Student: The target is the copper chaperone CopZ from Bacillota.

Target sequence: MESKVLRIKDLACPDCAKNIEQVLKRNKGIFNAEVSFMTGKLTVDYDPGVINLDDIKKTVGKLGYELAE

Starting minibinder: SNMSSRAAEIFAKLKATVRPKPFEKLLRVYEAFRESGGDVEAVARAARGLPADFIAWVAKKIREEAGDDEEMRRFAEVLEEVARERMS

Co-folded model of the target and the binder:
Amino acid sequence: MESKVLRIKDLACPDCAKNIEQVLKRNKGIFNAEVSFMTGKLTVDYDPGVINLDDIKKTVGKLGYELAE
Amino acid sequence: SNMSSRAAEIFAKLKATVRPKPFEKLLRVYEAFRESGGDVEAVARAARGLPADFIAWVAKKIREEAGDDEEMRRFAEVLEEVARERMS
Repeated sequence: MESKVLRIKDLACPDCAKNIEQVLKRNKGIFNAEVSFMTGKLTVDYDPGVINLDDIKKTVGKLGYELAE
Repeated sequence: SNMSSRAAEIFAKLKATVRPKPFEKLLRVYEAFRESGGDVEAVARAARGLPADFIAWVAKKIREEAGDDEEMRRFAEVLEEVARERMS
């Protein structure tokens, strides 16, 4: 298991933050995803043997968000 | 300025929930919708600075509150199409 902290640019609403968490959690290999609306901080716990960081960035990117490390 | 009473109520609720900059951009999207007569491509251009997921969320909130307001239902439909195109 690996844990990574990323920054989400331009979160507009609290429900948007919850949706990112839910979408990420549907992916195999994601153990947990927490998004702080106030800071834009995404903390994701994942299995790098199943899903990689680029896959996570693509998933969030499909929702229209840019991630920064 | 000359939006319906229902539209004013909806935007007041959105203003209370949405961060200031995204909300200001959303107002410009609504202006593009009204000025263009609901043209999807005009609305899509105005909405480029907003995340597609947020556009979908706004459309959902508008549908929930629009009731029989035809303009607000139409605005929500256009927003849904814009978001769908960007997330597909």

All structures and outcomes here are computed predictions, not measurements, and real binding may differ.

Does R19M+P51F reduce the binder's affinity for the target?

Tutor: Yes, predicted affinity falls sharply. In the starting binder, loop residue R19 hydrogen-bonds to the backbone of target A12, F37 and M38, while P51 rests against target G64 and Y65. Methionine cannot make arginine's side-chain bonds, and phenylalanine is much bulkier than proline. The candidate has no reliable placement on the target, and either replacement could be responsible. The starting design remains the template, the best so far, on which the next candidate is built.

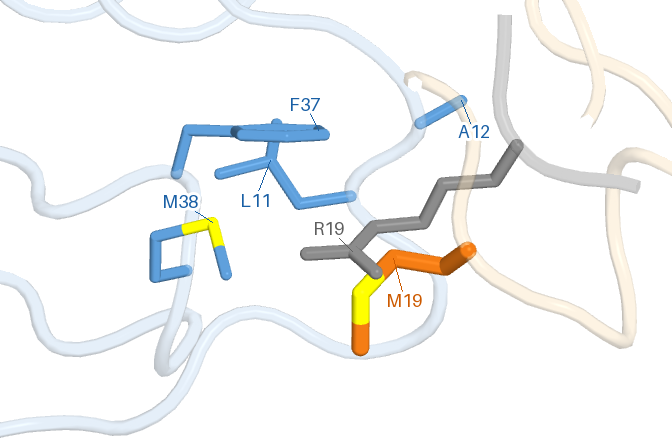
R19M near target L11, A12, F37 and M38, with the old side chain gray, the new one orange and target residues blue. Each close-up shows one of several predicted models, with close polar atoms joined by dashes; the text counts only contacts that most of the models share.

Student: Any binding penalty from V18L+D53A?

Tutor: Yes, a large predicted penalty, with no dependable bound arrangement. Binder V18 only grazes target A12, but D53, in helix 4, hydrogen-bonds to target N19 and Y65. Losing that polar side chain is the likelier cause, though the replacements come together.

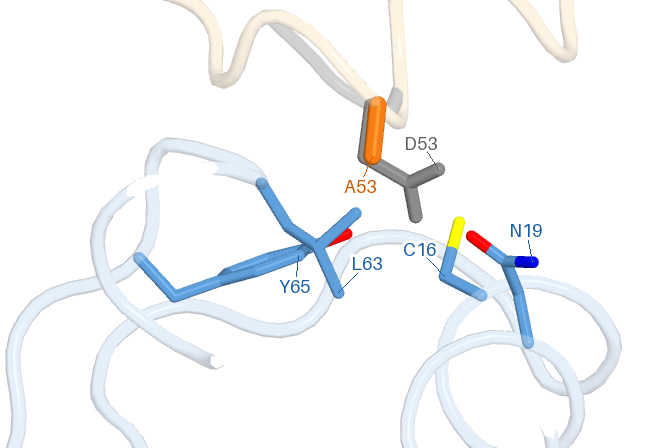
D53A beside target C16, N19, L63 and Y65.

Student: Hypothetically, would R19F make this binder worse at binding the target or better?

Tutor: Worse, by prediction. Phenylalanine keeps the main-chain bond to target A12 and still lies against target F37, but loses the hydrogen bonds to the backbone of F37 and M38. Binder W57 gains contact with target C16, which apparently cannot make up for arginine's hydrogen-bond donors.

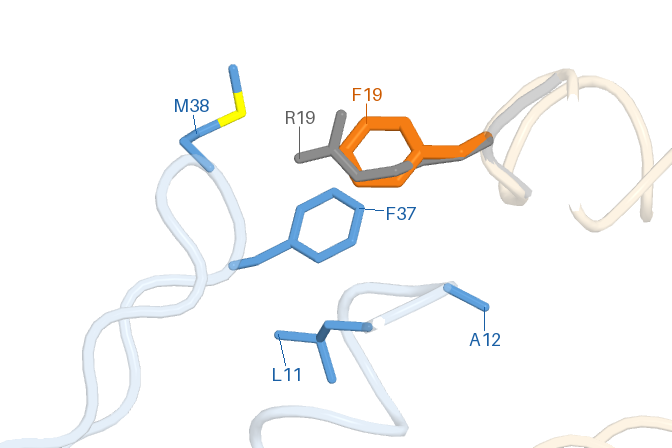
R19F with target L11, A12, F37 and M38.

Student: Does A52R+K61R make this a weaker binder?

Tutor: Yes, it is expected to be weaker. Binder position 52 trades a light touch on target L63 and G64 for a hydrogen bond to the backbone of target K62. Position 61 loses its faint contact with target D15, and binder M87 leaves target L63. The new bond may be worth less than the lost packing.

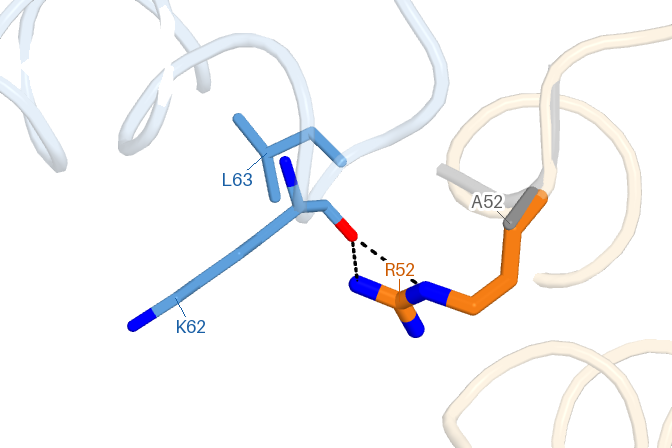
A52R next to target K62 and L63.

Student: What's P51K+A52G likely to do to binding?

Tutor: Likely diminish it greatly, and no convincing complex is predicted. In the template, these residues meet the target stretch from L63 to Y65. Lysine and glycine both allow more backbone freedom, so they may loosen the start of the binder's helix 4.

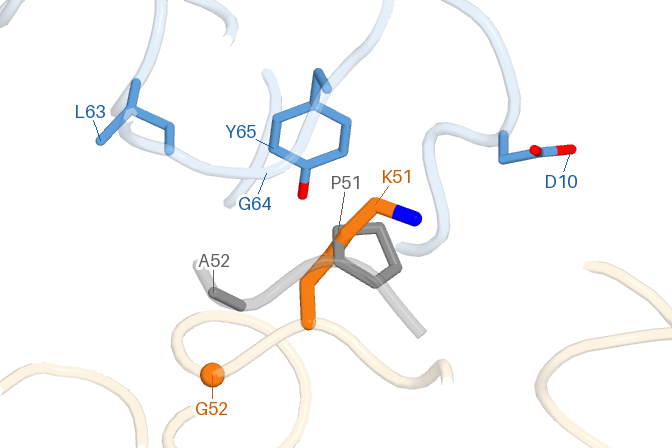
P51K+A52G with target D10, L63, G64 and Y65.

Student: Does T17V+A52P reduce affinity for the target?

Tutor: No, modelled affinity increases. Binder V17 skims target A12, C13 and P14, as threonine does. P52, however, sits against target L63 and G64, which alanine hardly reaches. Proline may add nonpolar contact while steadying the start of its helix, but its share cannot be separated from valine's. Both replacements enter the template.

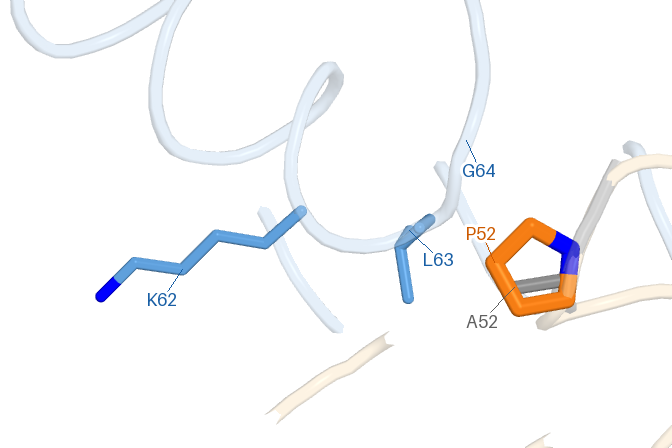
A52P beside target K62, L63 and G64.

Student: Any binding penalty from V17E+R19M?

Tutor: Yes, a penalty is predicted. Binder E17 brings a negative charge close to target D15, which probably repels it. Binder M19 touches target A12 and F37 and keeps the main-chain bond to A12, but gives up arginine's bonds to the backbone of F37 and M38. Both changes plausibly cost something.

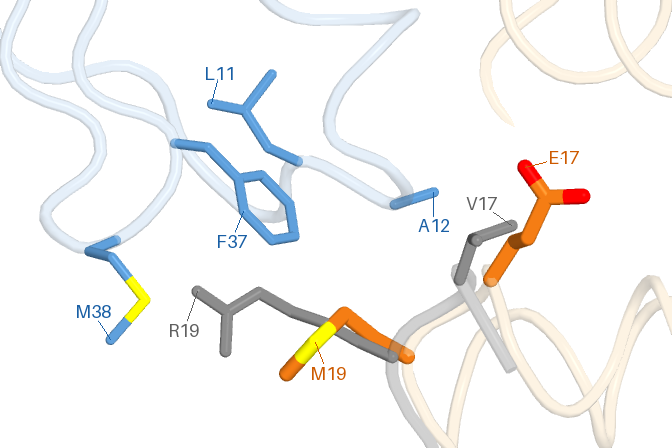
V17E+R19M with target L11, A12, F37 and M38.

Student: Would K21E, hypothetically, make binding worse or better?

Tutor: Better, in the prediction, so E21 joins the template. Neither lysine nor glutamate at this position in the binder's helix 2 makes lasting contact with the target, so the contacts do not explain the gain.

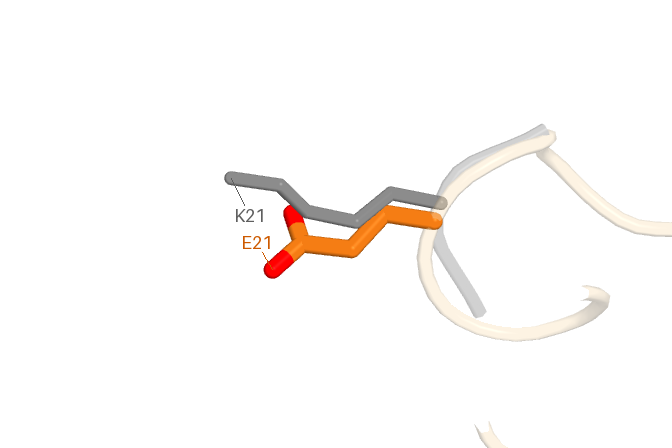
K21E, with no target residue close enough to be drawn.

Student: Does P22L+P52L make this a weaker binder?

Tutor: Yes, far weaker by prediction, with no trustworthy docking position. The template's P22 touches target A12, and its P52 meets target L63 and G64. Leucine is also nonpolar, so the loss may reflect proline's compact shape or backbone restraint at either site.

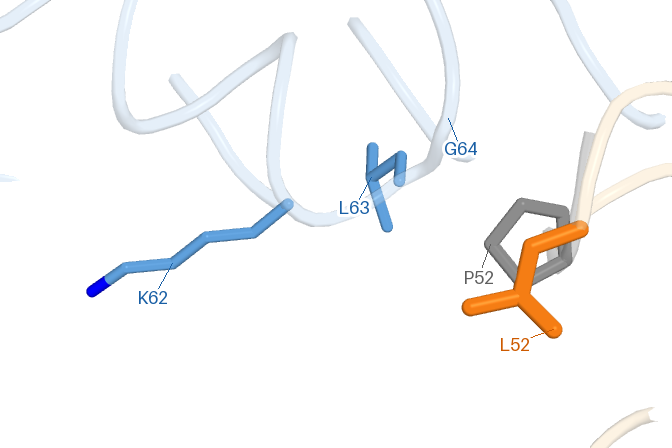
P52L near target K62, L63 and G64.

Student: What's D53A+F54M likely to do to binding?

Tutor: The prediction is a steep decline. Binder A53 keeps its packing and main-chain bond with target L63, but loses the hydrogen bonds to target N19 and Y65 and the packing against Y65. M54 touches target A12 and C16, as phenylalanine does, while binder R19 loses its bond to target M38. The missing polar contacts are a plausible cause, though losing the aromatic ring may matter too.

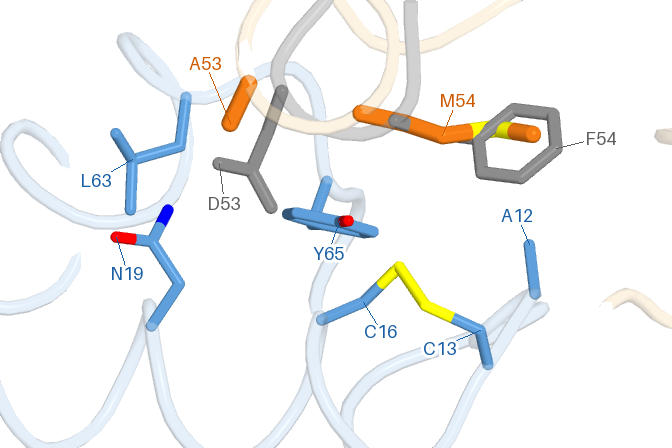
D53A+F54M among target A12, C13, C16, N19, L63 and Y65.

Student: Does G49S+D53N reduce the binder's affinity?

Tutor: No, computed affinity rises. Binder N53 keeps aspartate's contacts and adds a hydrogen bond to the backbone of target C16, and binder R19 gains one to the backbone of target L11. Asparagine's amide can donate as well as accept hydrogen bonds, which may suit this site better than a carboxylate. Position 49 has no persistent target contact before or after, although an indirect effect is possible. The template takes both replacements.

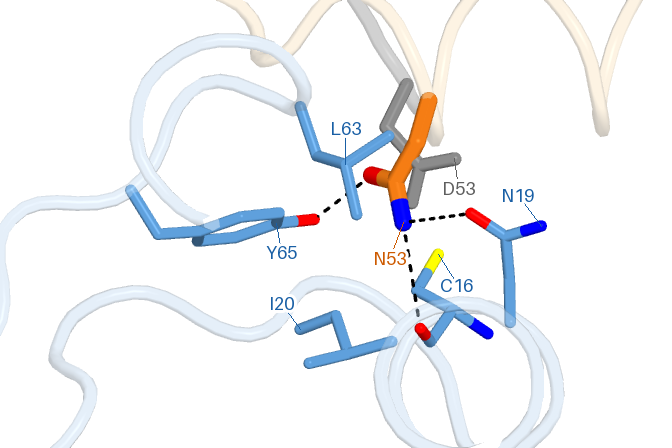
D53N with target C16, N19, I20, L63 and Y65.

Student: Any binding penalty from P52K+N53M?

Tutor: Yes, a heavy one is expected, and the binder's placement becomes uncertain. Lysine removes the proline ring that lies against target L63 and G64. Methionine has no amide to reproduce the bonds to target C16, N19 and Y65. Either loss could undo this patch.

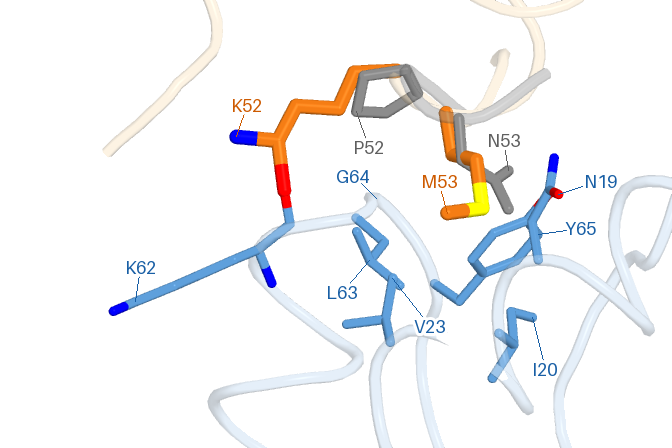
P52K+N53M with target N19, I20, V23, K62, L63, G64 and Y65.

Student: Hypothetically, would N53F alone make binding worse or better?

Tutor: Much worse, with no reliable complex predicted. This isolates binder position 53. A large nonpolar ring cannot make asparagine's side-chain bonds to target C16, N19 and Y65, suggesting a need for a compact polar group. The candidates with alanine or methionine here fit that reading.

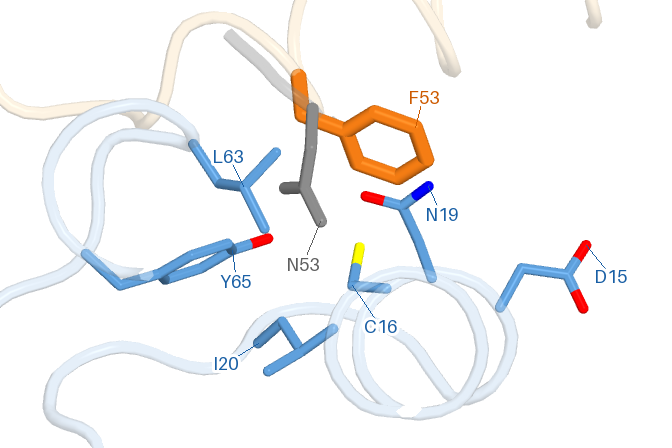
N53F beside target D15, C16, N19, I20, L63 and Y65.

Student: Does F54W make this a weaker binder?

Tutor: Yes, it is predicted to be far weaker. The template's F54 lies against target A12 and C16, both small side chains. Tryptophan's larger ring system may not fit there, but the candidate has no dependable bound structure to confirm that.

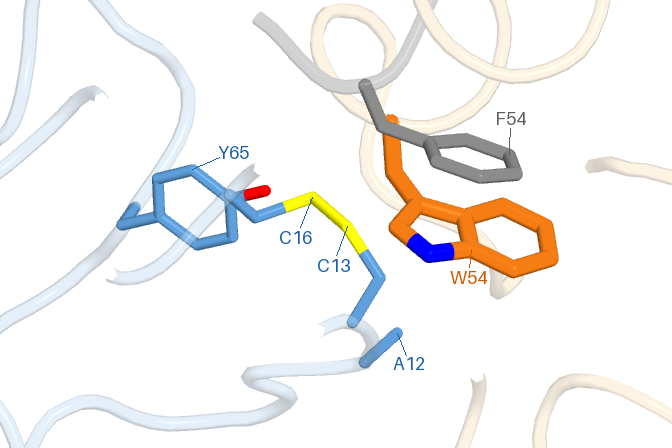
F54W near target A12, C13, C16 and Y65.

Student: What's V17S+R19Y likely to do to binding?

Tutor: Likely diminish it severely, and the prediction leaves the binding position unresolved. Binder V17 only brushes the target, whereas R19 bonds to the backbone of target L11, F37 and M38. Tyrosine probably cannot reproduce that network, though serine may contribute to the loss.

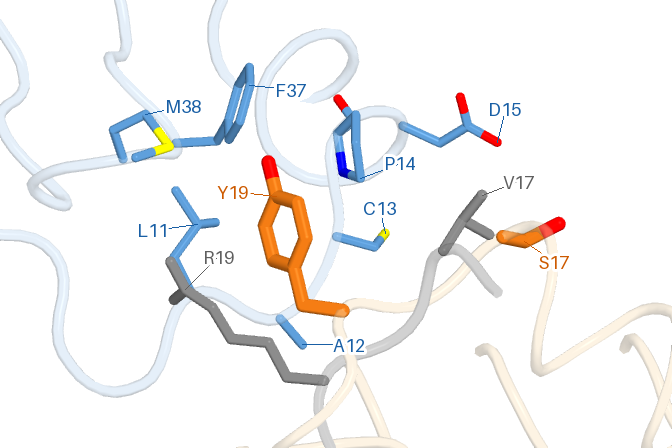
V17S+R19Y with target L11, A12, C13, P14, D15, F37 and M38.

Student: Does P22M+P51A reduce affinity for the target?

Tutor: Yes, modelled affinity decreases. Binder M22 reaches target D10 as well as A12, and A51 still meets target G64 and Y65, but binder R19 loses its bond to the backbone of target M38. The prolines may help hold the binding surface in shape, beyond what they touch directly.

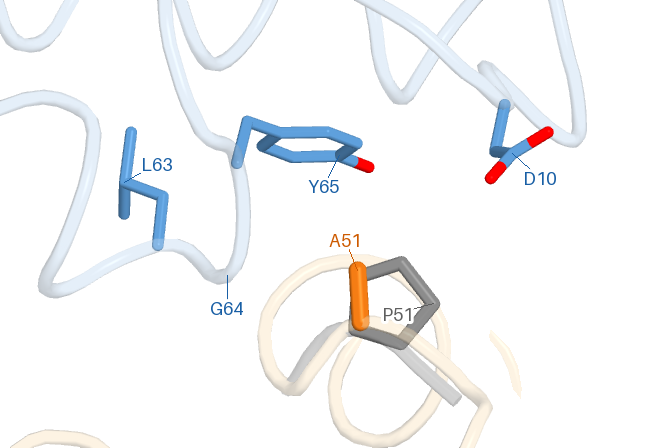
P51A beside target D10, L63, G64 and Y65.

Student: Any binding penalty from P51D+N53M?

Tutor: Yes, a large computed penalty, without a credible docked structure. Aspartate puts a charge where the binder's proline rests on target G64 and Y65, and methionine again removes the amide at binder position 53. Both changes look unfavorable, and their effects are not separated.

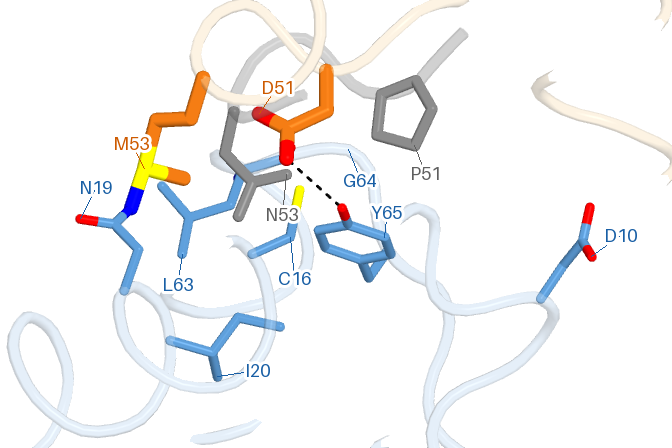
P51D+N53M with target D10, C16, N19, I20, L63, G64 and Y65.

Student: Hypothetically, would F54L+M87A make this binder worse or better?

Tutor: Far worse, according to the prediction. Binder L54 keeps contact with target A12 and C16 and adds C13, and binder N53 now also leans on target C16. But A87, in helix 5, no longer reaches target L63. The new contacts apparently do not compensate for losing the aromatic ring, methionine's reach, or both.

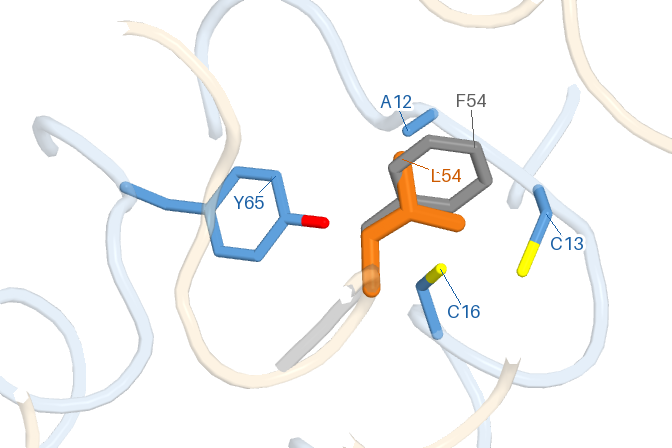
F54L with target A12, C13, C16 and Y65.

Student: Does F54Y make this a weaker binder of the target?

Tutor: Yes, it is expected to be much weaker. Tyrosine touches target A12 and C16 just as phenylalanine does, so the contacts do not explain the drop. One possibility is that the added hydroxyl is poorly accommodated in a snug, nonpolar site.

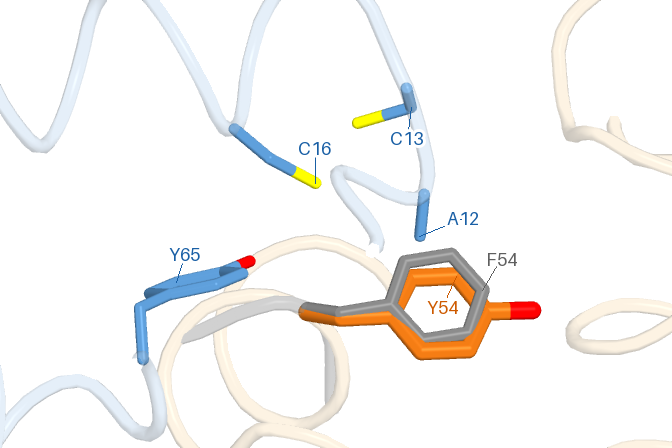
F54Y next to target A12, C13, C16 and Y65.

Student: Which design is best overall?

Tutor: The template carrying T17V+K21E+G49S+A52P+D53N. It is predicted to bind far better than the starting design, and its interface is modelled with confidence.

Final sequence: SNMSSRAAEIFAKLKAVVRPEPFEKLLRVYEAFRESGGDVEAVARAARSLPPNFIAWVAKKIREEAGDDEEMRRFAEVLEEVARERMS

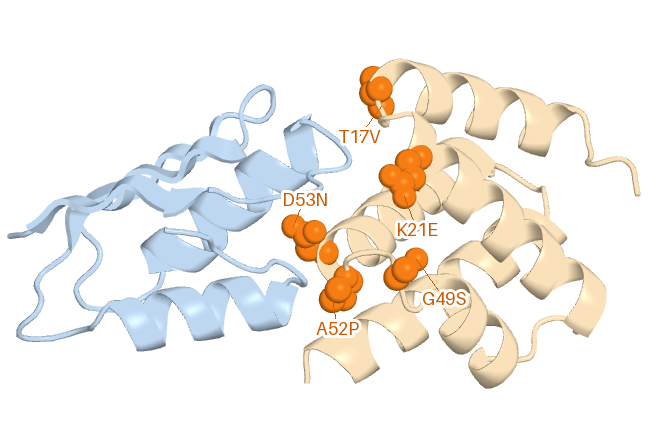
The whole final complex, with the target pale blue, the binder pale orange and the side chains that differ from the start as orange spheres.

Student: What does this target want from a binder?

Tutor: The predictions favor well-placed hydrogen bonds beside closely fitted nonpolar contacts. At binder position 19 they favor arginine, which reaches the backbone of target L11, F37 and M38. At 53 they favor a compact polar side chain that bonds to target N19 and Y65, with asparagine also reaching the backbone of C16. At 54 they favor phenylalanine against target A12 and C16, where even tyrosine and tryptophan fare much worse.

Around these, the best design has P22 on target A12, P51 and P52 along target L63 to Y65, and M87 on target L63, although the evidence for each comes from paired replacements. Binder W57 lies against target C13 and D15 and hydrogen-bonds to D15, but no candidate replaces it. Glutamate is favored over lysine at binder position 21, for reasons the contacts do not show.

The predictions argue against nonpolar side chains at binder positions 19 and 53 and against enlarging the ring at 54. More tentatively, they discourage replacing the interface prolines, shortening M87, or placing a negative charge near target D15.